# Designing a minibinder against archaeal signal peptidase I

The target is signal peptidase I from Archaea.

Target sequence: MEVLKGNFNEGNEKHRGWIIGHFIDEKSPFHSKDFEIKWGRYKKGDSKISIGKNLKSETLTIMIHGRLKIIFPEYKKTFILDKEGDYLFFPKNISHSWVAEEDCMIIGIRWPSIPNDQKIV

Starting binder sequence: HPMTQEEQQALEVLQFYQQLYPRQTAYRRQVQAAKDNGERDPEEAQQEIDDLDAQIARTAEMIQEFKRLLQ

The two are predicted to dock like this:
């Protein structure tokens, strides 16, 4: 049994902030097919450049600090996460995007962790 | 004249697309320049440009659709 200590602000560029999931080396304790986790550190003005959807996975976004707008064009809805502990859950197969309105830190969780589950709409 | 909640939500989506459009076109210009300068494989760069052109066209359509919804 190994106990690991580290800091996710270091060395997570390879997967664009995704620190746990199917895309991690199978020998790593951070490999998982059950869920994936993003350590999402954004600068003001960062945004997705496209509209996307997750075909089979569900998503939970948790605000640590800052201000993040999440957009659902098909439902003509937007949501702001701007208080520690604010969260937004959304189901599979829903078109969405986001923009950071301030420097922010979020934790993103999707389950299950499936290769090729994201589609640009 | 105050907007309904539904109109305010649609306006926020419109504003998102209006901000997205220049970001997409700027990125397209970057990919085109990288292709022209030999910094990327030309077939891979061209595929990305074609994909971006489709996305930009869709963004333009969505801008017009939401403008009509808000008339």
């Amino acid at each position: 049994m190994e106990v690991l200590k580290g800091n996710f602000n270091e060395g997570n560029e390879k997967h664009r902030g995704w620190i746990i999931g199917h895309f991690i080396d199978e020998k790593s304790p951070f490999h998982s097919k059950d869920f994936e986790i993003k350590w999402g550190r954004y600068k003001k003005g960062d945004s997705k450049i496209s509209i996307g959807k997750n075909l089979k996975s569900e998503t939970l976004t948790i605000m640590i600090h800052g201000r993040l707008k999440i957009i659902f064009p098909e439902y003509k809805k937007t949501f702001i996460l701007d208080k520690e502990g604010d969260y937004l859950f959304f189901p599979k197969n829903i078109s969405h995007s986001w923009v950071a309105e301030e420097d922010c830190m979020i934790i993103g969780i999707r389950w299950p962790s499936i290769p090729n589950d994201q589609k640009i709409v | 004249h105050p907007m309904t909640q539904e109109e305010q939500q649609a306006l926020e989506v419109l504003q998102f697309y209006q901000q997205l459009y220049p970001r997409q076109t700027a990125y397209r210009r970057q990919v085109q320049a990288a292709k022209d300068n030999g910094e990327r494989d030309p077939e891979e760069a061209q595929q990305e440009i074609d994909d971006l052109d489709a996305q930009i066209a869709r963004t333009a359509e969505m801008i017009q659709e939401f403008k009509r919804l808000l008339q």

All structures and outcomes here are computed, and none has been tested by experiment.

## Glutamine 55 to glutamate

Changing the binder's glutamine 55 to glutamate is predicted to weaken binding. Gln55, on the second helix, rests against the target's Ile120. A charge may be unwelcome beside that hydrocarbon side chain, but the variant has no reliable placement in which to check.

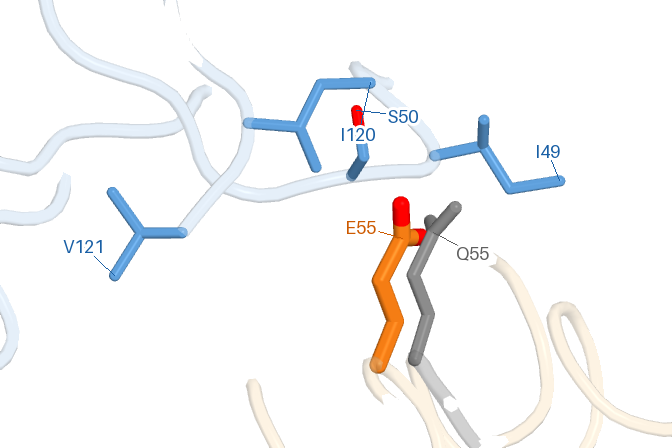
Glutamine 55 to glutamate near Ile120 and Val121, with the old side chain gray, the new one orange and target residues blue. In every panel, a dashed line is a polar contact in that particular model; only those that persist from model to model count as bonds in the text.

## Leucine 20 to valine

The variant with leucine 20 changed to valine ranks lower. Leu20, on the first helix, packs against the target's Ile49. The modelled complex becomes uncertain with valine, which is a carbon smaller and may fall short of that partner.

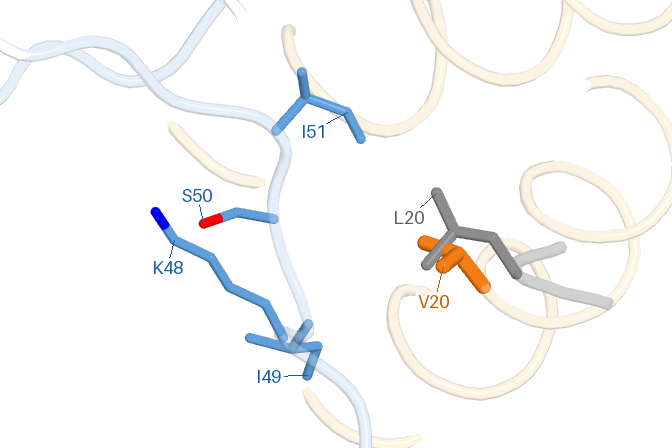
Leucine 20 to valine, with target residues Ile49 and Ile51.

## Leucine 20 to isoleucine

With leucine 20 changed to isoleucine, predicted affinity increases greatly. Ile20 still meets the target's Ile49, and the binder's Arg23 now leans on it too. Isoleucine branches like valine but keeps leucine's volume, so size and shape probably both matter, although the contacts hardly account for so large a gain. Ile20 is carried forward.

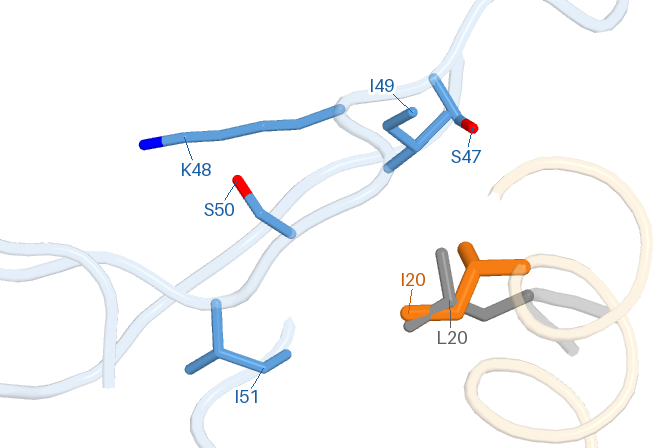
Leucine 20 to isoleucine, with target residues Ser47, Ile49 and Ile51.

## Glutamine 9 to tryptophan

Changing glutamine 9 to tryptophan is strongly disfavored by the calculation. In the first helix, Gln9 lies against the target's Lys77 and hydrogen-bonds to both the side chain and backbone of Thr78. Tryptophan gives up those bonds and spreads over the target's Ile71 to Pro73 and Lys76 to Thr78, while the binder's Val13 loses its hold on Ile71, Pro73 and Lys76. The ring seems to displace its neighbor, and a new salt bridge from the binder's Arg23 to the target's Asp46 does not compensate.

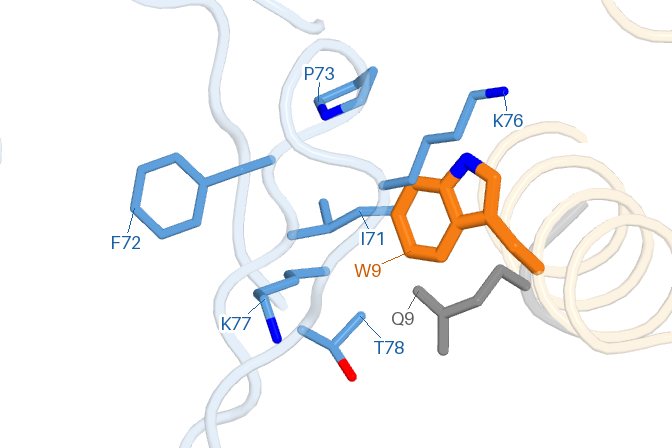
Glutamine 9 to tryptophan near target residues Ile71, Pro73 and Thr78, with the old binder overlaid on the new pose.

## Valine 13 to isoleucine

Changing valine 13 to isoleucine is predicted to strengthen binding. Ile13 keeps valine's contacts with the target's Ile71, Pro73 and Lys76 and extends to Lys77 and Thr78. The extra carbon probably fills this patch better, even though the binder's Tyr27 slips off the target's Ile49. Ile13 joins Ile20 in the best design so far.

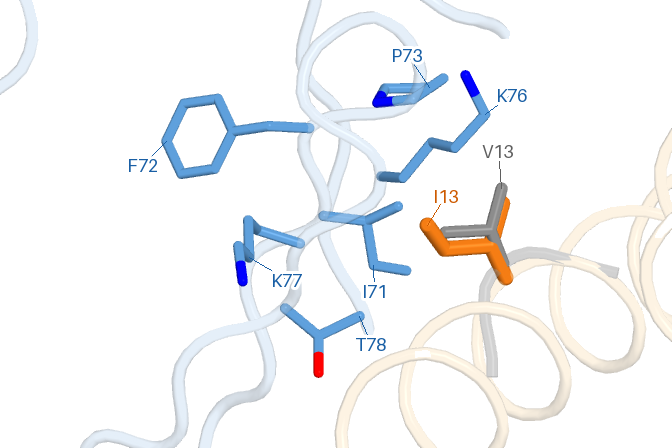
Valine 13 to isoleucine, with target residues Ile71, Pro73, Lys76 and Thr78.

## Arginine 23 to threonine

Predicted affinity decreases when arginine 23 becomes threonine. Both side chains touch the target's Ile49, but only arginine hydrogen-bonds to Ser47. Threonine is presumably too short to do both jobs.

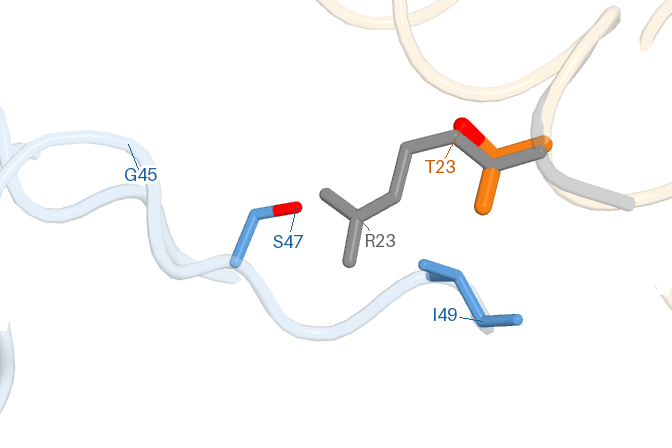
Arginine 23 to threonine, with target residues Ser47 and Ile49.

## Glutamine 9 to leucine

The variant changing glutamine 9 to leucine ranks far lower, and it finds no dependable position on the target. Leucine cannot make glutamine's side-chain hydrogen bonds to the target's Thr78. Taken with tryptophan, this suggests that the site needs a polar group more than hydrophobic surface.

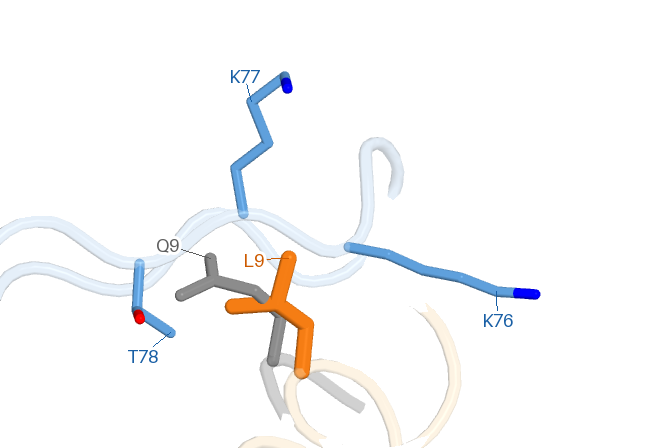
Glutamine 9 to leucine, with target residues Lys77 and Thr78.

## Phenylalanine 16 to leucine

With phenylalanine 16 changed to leucine, the design is expected to be a much weaker binder. The ring of Phe16, on the first helix, sits against the target's Ile51, Ile71 and Ser97. Leucine may be too small to span them, though its placement is too uncertain to say what is lost.

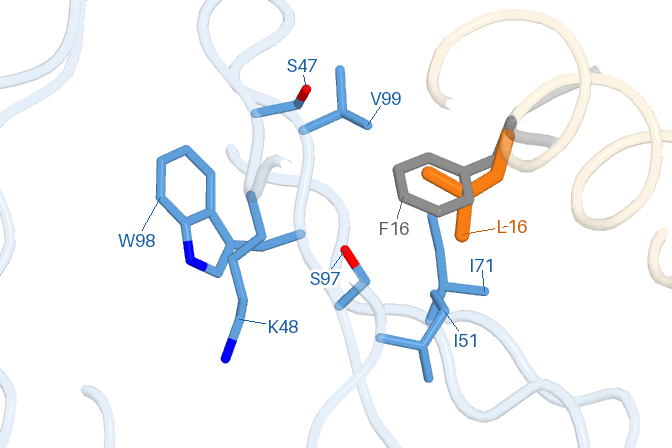
Phenylalanine 16 to leucine, with target residues Ile51, Ile71 and Ser97.

## Phenylalanine 66 to leucine

The calculation disfavors changing phenylalanine 66 to leucine. Phe66, on the second helix, packs against the target's Lys76, whereas leucine only grazes it. The binder's Ile13 also loses the target's Ile71, and new contacts from the binder's Arg58 to the target's Val121 do not make up the difference. A broad ring probably covers the lysine's hydrocarbon stem better.

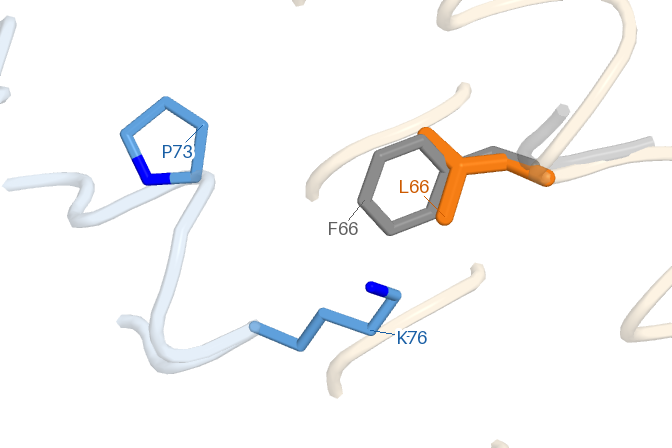
Phenylalanine 66 to leucine, with target residues Pro73 and Lys76.

## Phenylalanine 66 to glutamate

Changing phenylalanine 66 to glutamate is predicted to weaken binding greatly. Glu66 forms a salt bridge with the target's Lys76, but the ring's packing is gone. The binder's Leu69 also leaves Lys76, and its Ile13 loses the target's Ile71 and Thr78. Nonpolar cover for this lysine appears to be worth more than a partner for its charge.

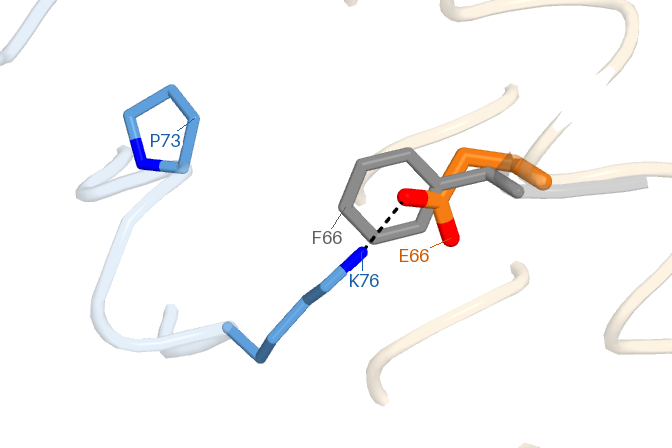
Phenylalanine 66 to glutamate, with target residues Pro73 and Lys76.

## Phenylalanine 16 to tyrosine

Changing phenylalanine 16 to tyrosine leaves predicted affinity about the same. Tyrosine keeps the contacts with the target's Ile51, Ile71 and Ser97, reaches Val99, and hydrogen-bonds to Ser97 and the Lys48 backbone. Those bonds may only repay the cost of taking the hydroxyl out of water. Phe16 stays.

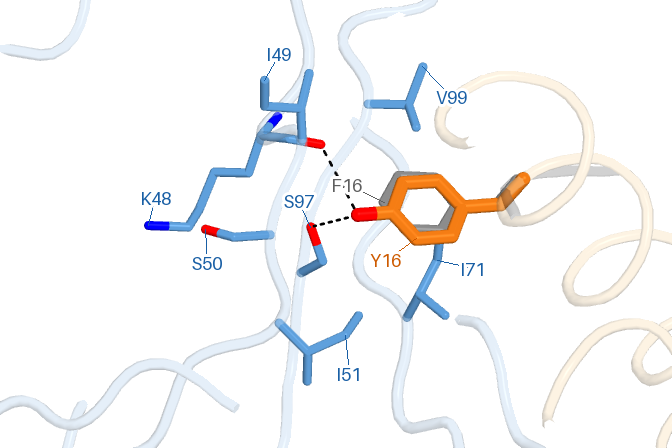
Phenylalanine 16 to tyrosine, with target residues Lys48, Ile51, Ile71, Ser97 and Val99.

## Glutamine 9 to aspartate

The variant with glutamine 9 changed to aspartate ranks higher. Asp9 still lies against the target's Lys77 and hydrogen-bonds to Thr78, though the bond to the Thr78 backbone goes. Unlike leucine and tryptophan, it keeps a polar anchor here. Its negative charge may also suit the nearby lysines, although no salt bridge appears. Asp9 is carried forward with Ile13 and Ile20.

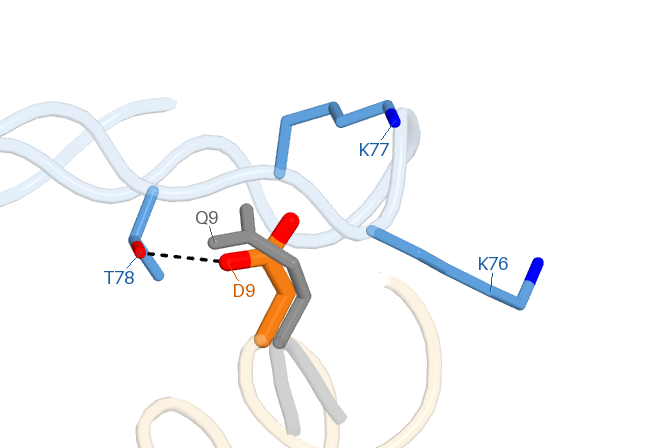
Glutamine 9 to aspartate, with target residues Lys76, Lys77 and Thr78.

## Tyrosine 17 to aspartate

Predicted affinity decreases sharply when tyrosine 17 becomes aspartate. Tyr17, on the first helix, covers the target's Ile51 and Pro73, while aspartate makes no lasting contact. The binder's Glu12 also trades its hydrogen bond to the target's Thr78 for a salt bridge with Lys69. A short, charged group is probably a poor substitute for a ring on this nonpolar surface.

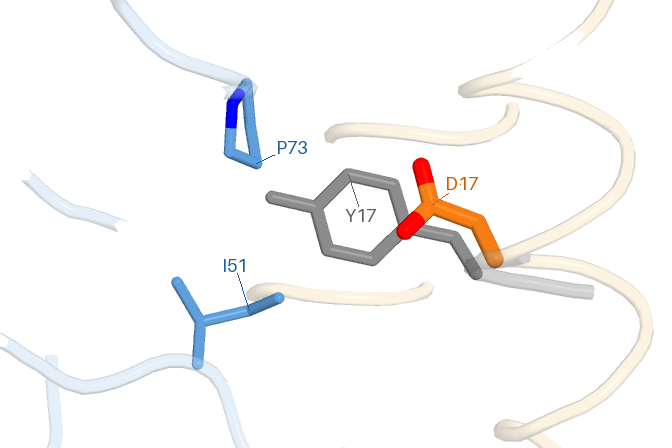
Tyrosine 17 to aspartate, with target residues Ile51 and Pro73.

## Phenylalanine 16 to serine

Changing phenylalanine 16 to serine is heavily disfavored by the calculation. Serine touches the target's Ile71 and hydrogen-bonds to Lys69 but abandons Ile51 and Ser97. The binder's Asp9 and Glu12 lose their hydrogen bonds to the target's Thr78 and form salt bridges with Lys77 and Lys69, respectively. Without the ring, the helix seems to settle differently.

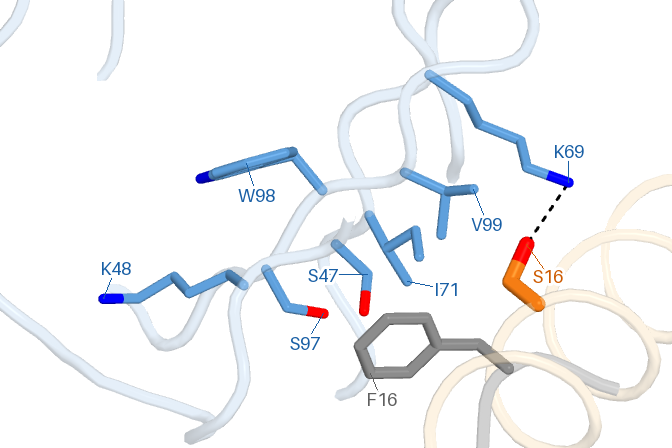
Phenylalanine 16 to serine, with target residues Lys69, Ile71 and Ser97.

## Isoleucine 20 to glycine

With isoleucine 20 changed to glycine, the design ranks far lower. Glycine has no side chain to offer the target's Ile49, and hydrogen bonds from the binder's Gln19 and Gln24, to the target's Ser47 and Ile49 backbone respectively, also disappear. The lost packing may have steadied these neighbors, and glycine tends to loosen a helix.

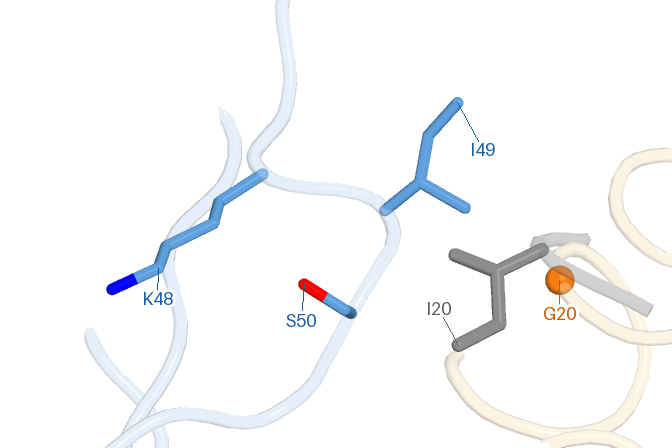
Isoleucine 20 to glycine, with target residues Lys48, Ile49 and Ser50.

## Glutamate 12 to aspartate

Changing glutamate 12 to aspartate makes little difference to predicted binding. The shorter acid keeps the hydrogen bond to the target's Thr78 and adds packing and a salt bridge with Lys69. The contacts do not explain why this brings no gain, and Glu12 is retained.

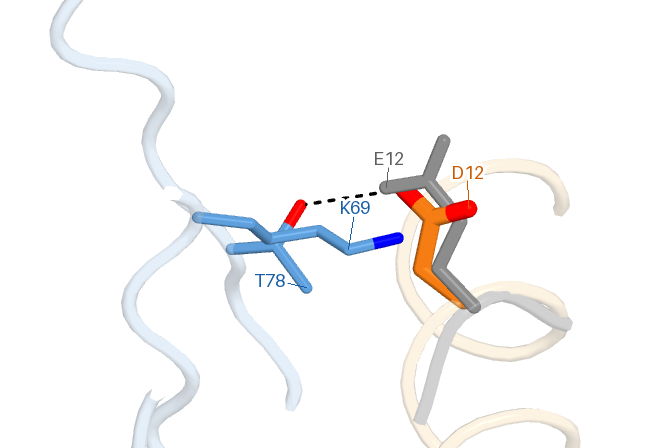
Glutamate 12 to aspartate, with target residues Lys69 and Thr78.

## Phenylalanine 16 to leucine, alongside aspartate 9

Changing phenylalanine 16 to leucine, now with Asp9 present, is again expected to give a much weaker binder. This time the complex can be read: leucine reaches the target's Ile51 and Ile71 but misses Ser97. The binder's Gln19 and Arg23 lose their hydrogen bonds to the target's Ser47, and its Ile13 leaves Thr78, although other contacts form. Since tyrosine is tolerated and serine is not, the site appears to need a large, flat ring.

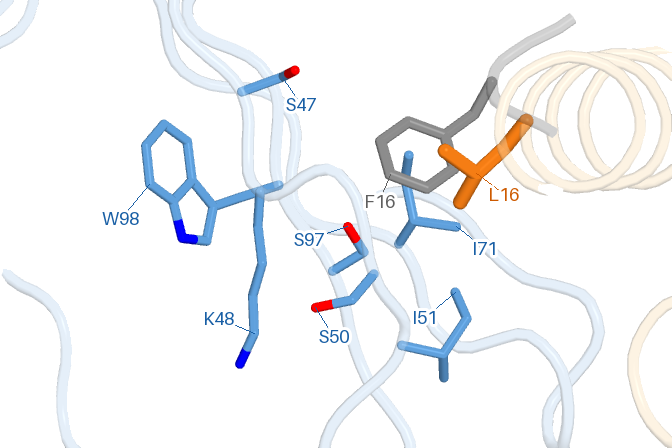
Phenylalanine 16 to leucine, with target residues Ser47, Ile51, Ile71 and Ser97.

## The final design

The best design overall combines leucine 20 to isoleucine, valine 13 to isoleucine and glutamine 9 to aspartate. It ranks far higher than the start, and its interface is modelled with confidence.

Final binder sequence: HPMTQEEQDALEILQFYQQIYPRQTAYRRQVQAAKDNGERDPEEAQQEIDDLDAQIARTAEMIQEFKRLLQ

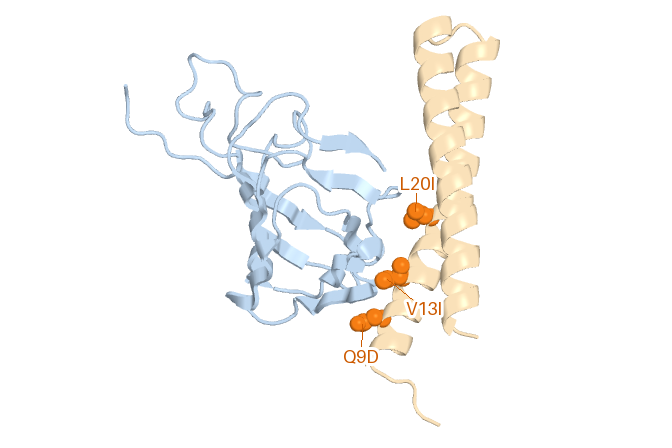
The final complex, with the target pale blue, the binder pale orange and side chains that differ from the start as orange spheres.

## What this target wants from a binder

The predictions favor a nonpolar stripe along the binder's first helix. They prefer isoleucine at 13 against the target's Pro73, Lys76 and Thr78, an aromatic ring at 16 against Ile51, Ile71 and Ser97, tyrosine at 17 over Ile51 and Pro73, and isoleucine at 20 against Ile49.

Polar groups flank that stripe. At one end, the calculation favors aspartate at binder position 9 and accepts either acid at 12, both hydrogen-bonding to the target's Thr78. At the other, it prefers the long Arg23 for reaching the target's Ser47, with support from the binder's Gln19 and Gln24. On the second helix, it favors Phe66, which joins Leu69 against the target's Lys76, and neutral Gln55 beside the target's Ile120.

The predictions argue against shrinking the side chains at binder positions 16, 17, 20, 23 and 66, putting a hydrophobic residue at 9, or placing an acid at 17, 55 or 66. Extra hydrogen bonds and salt bridges do not by themselves raise predicted affinity, especially when they come at the cost of aromatic packing.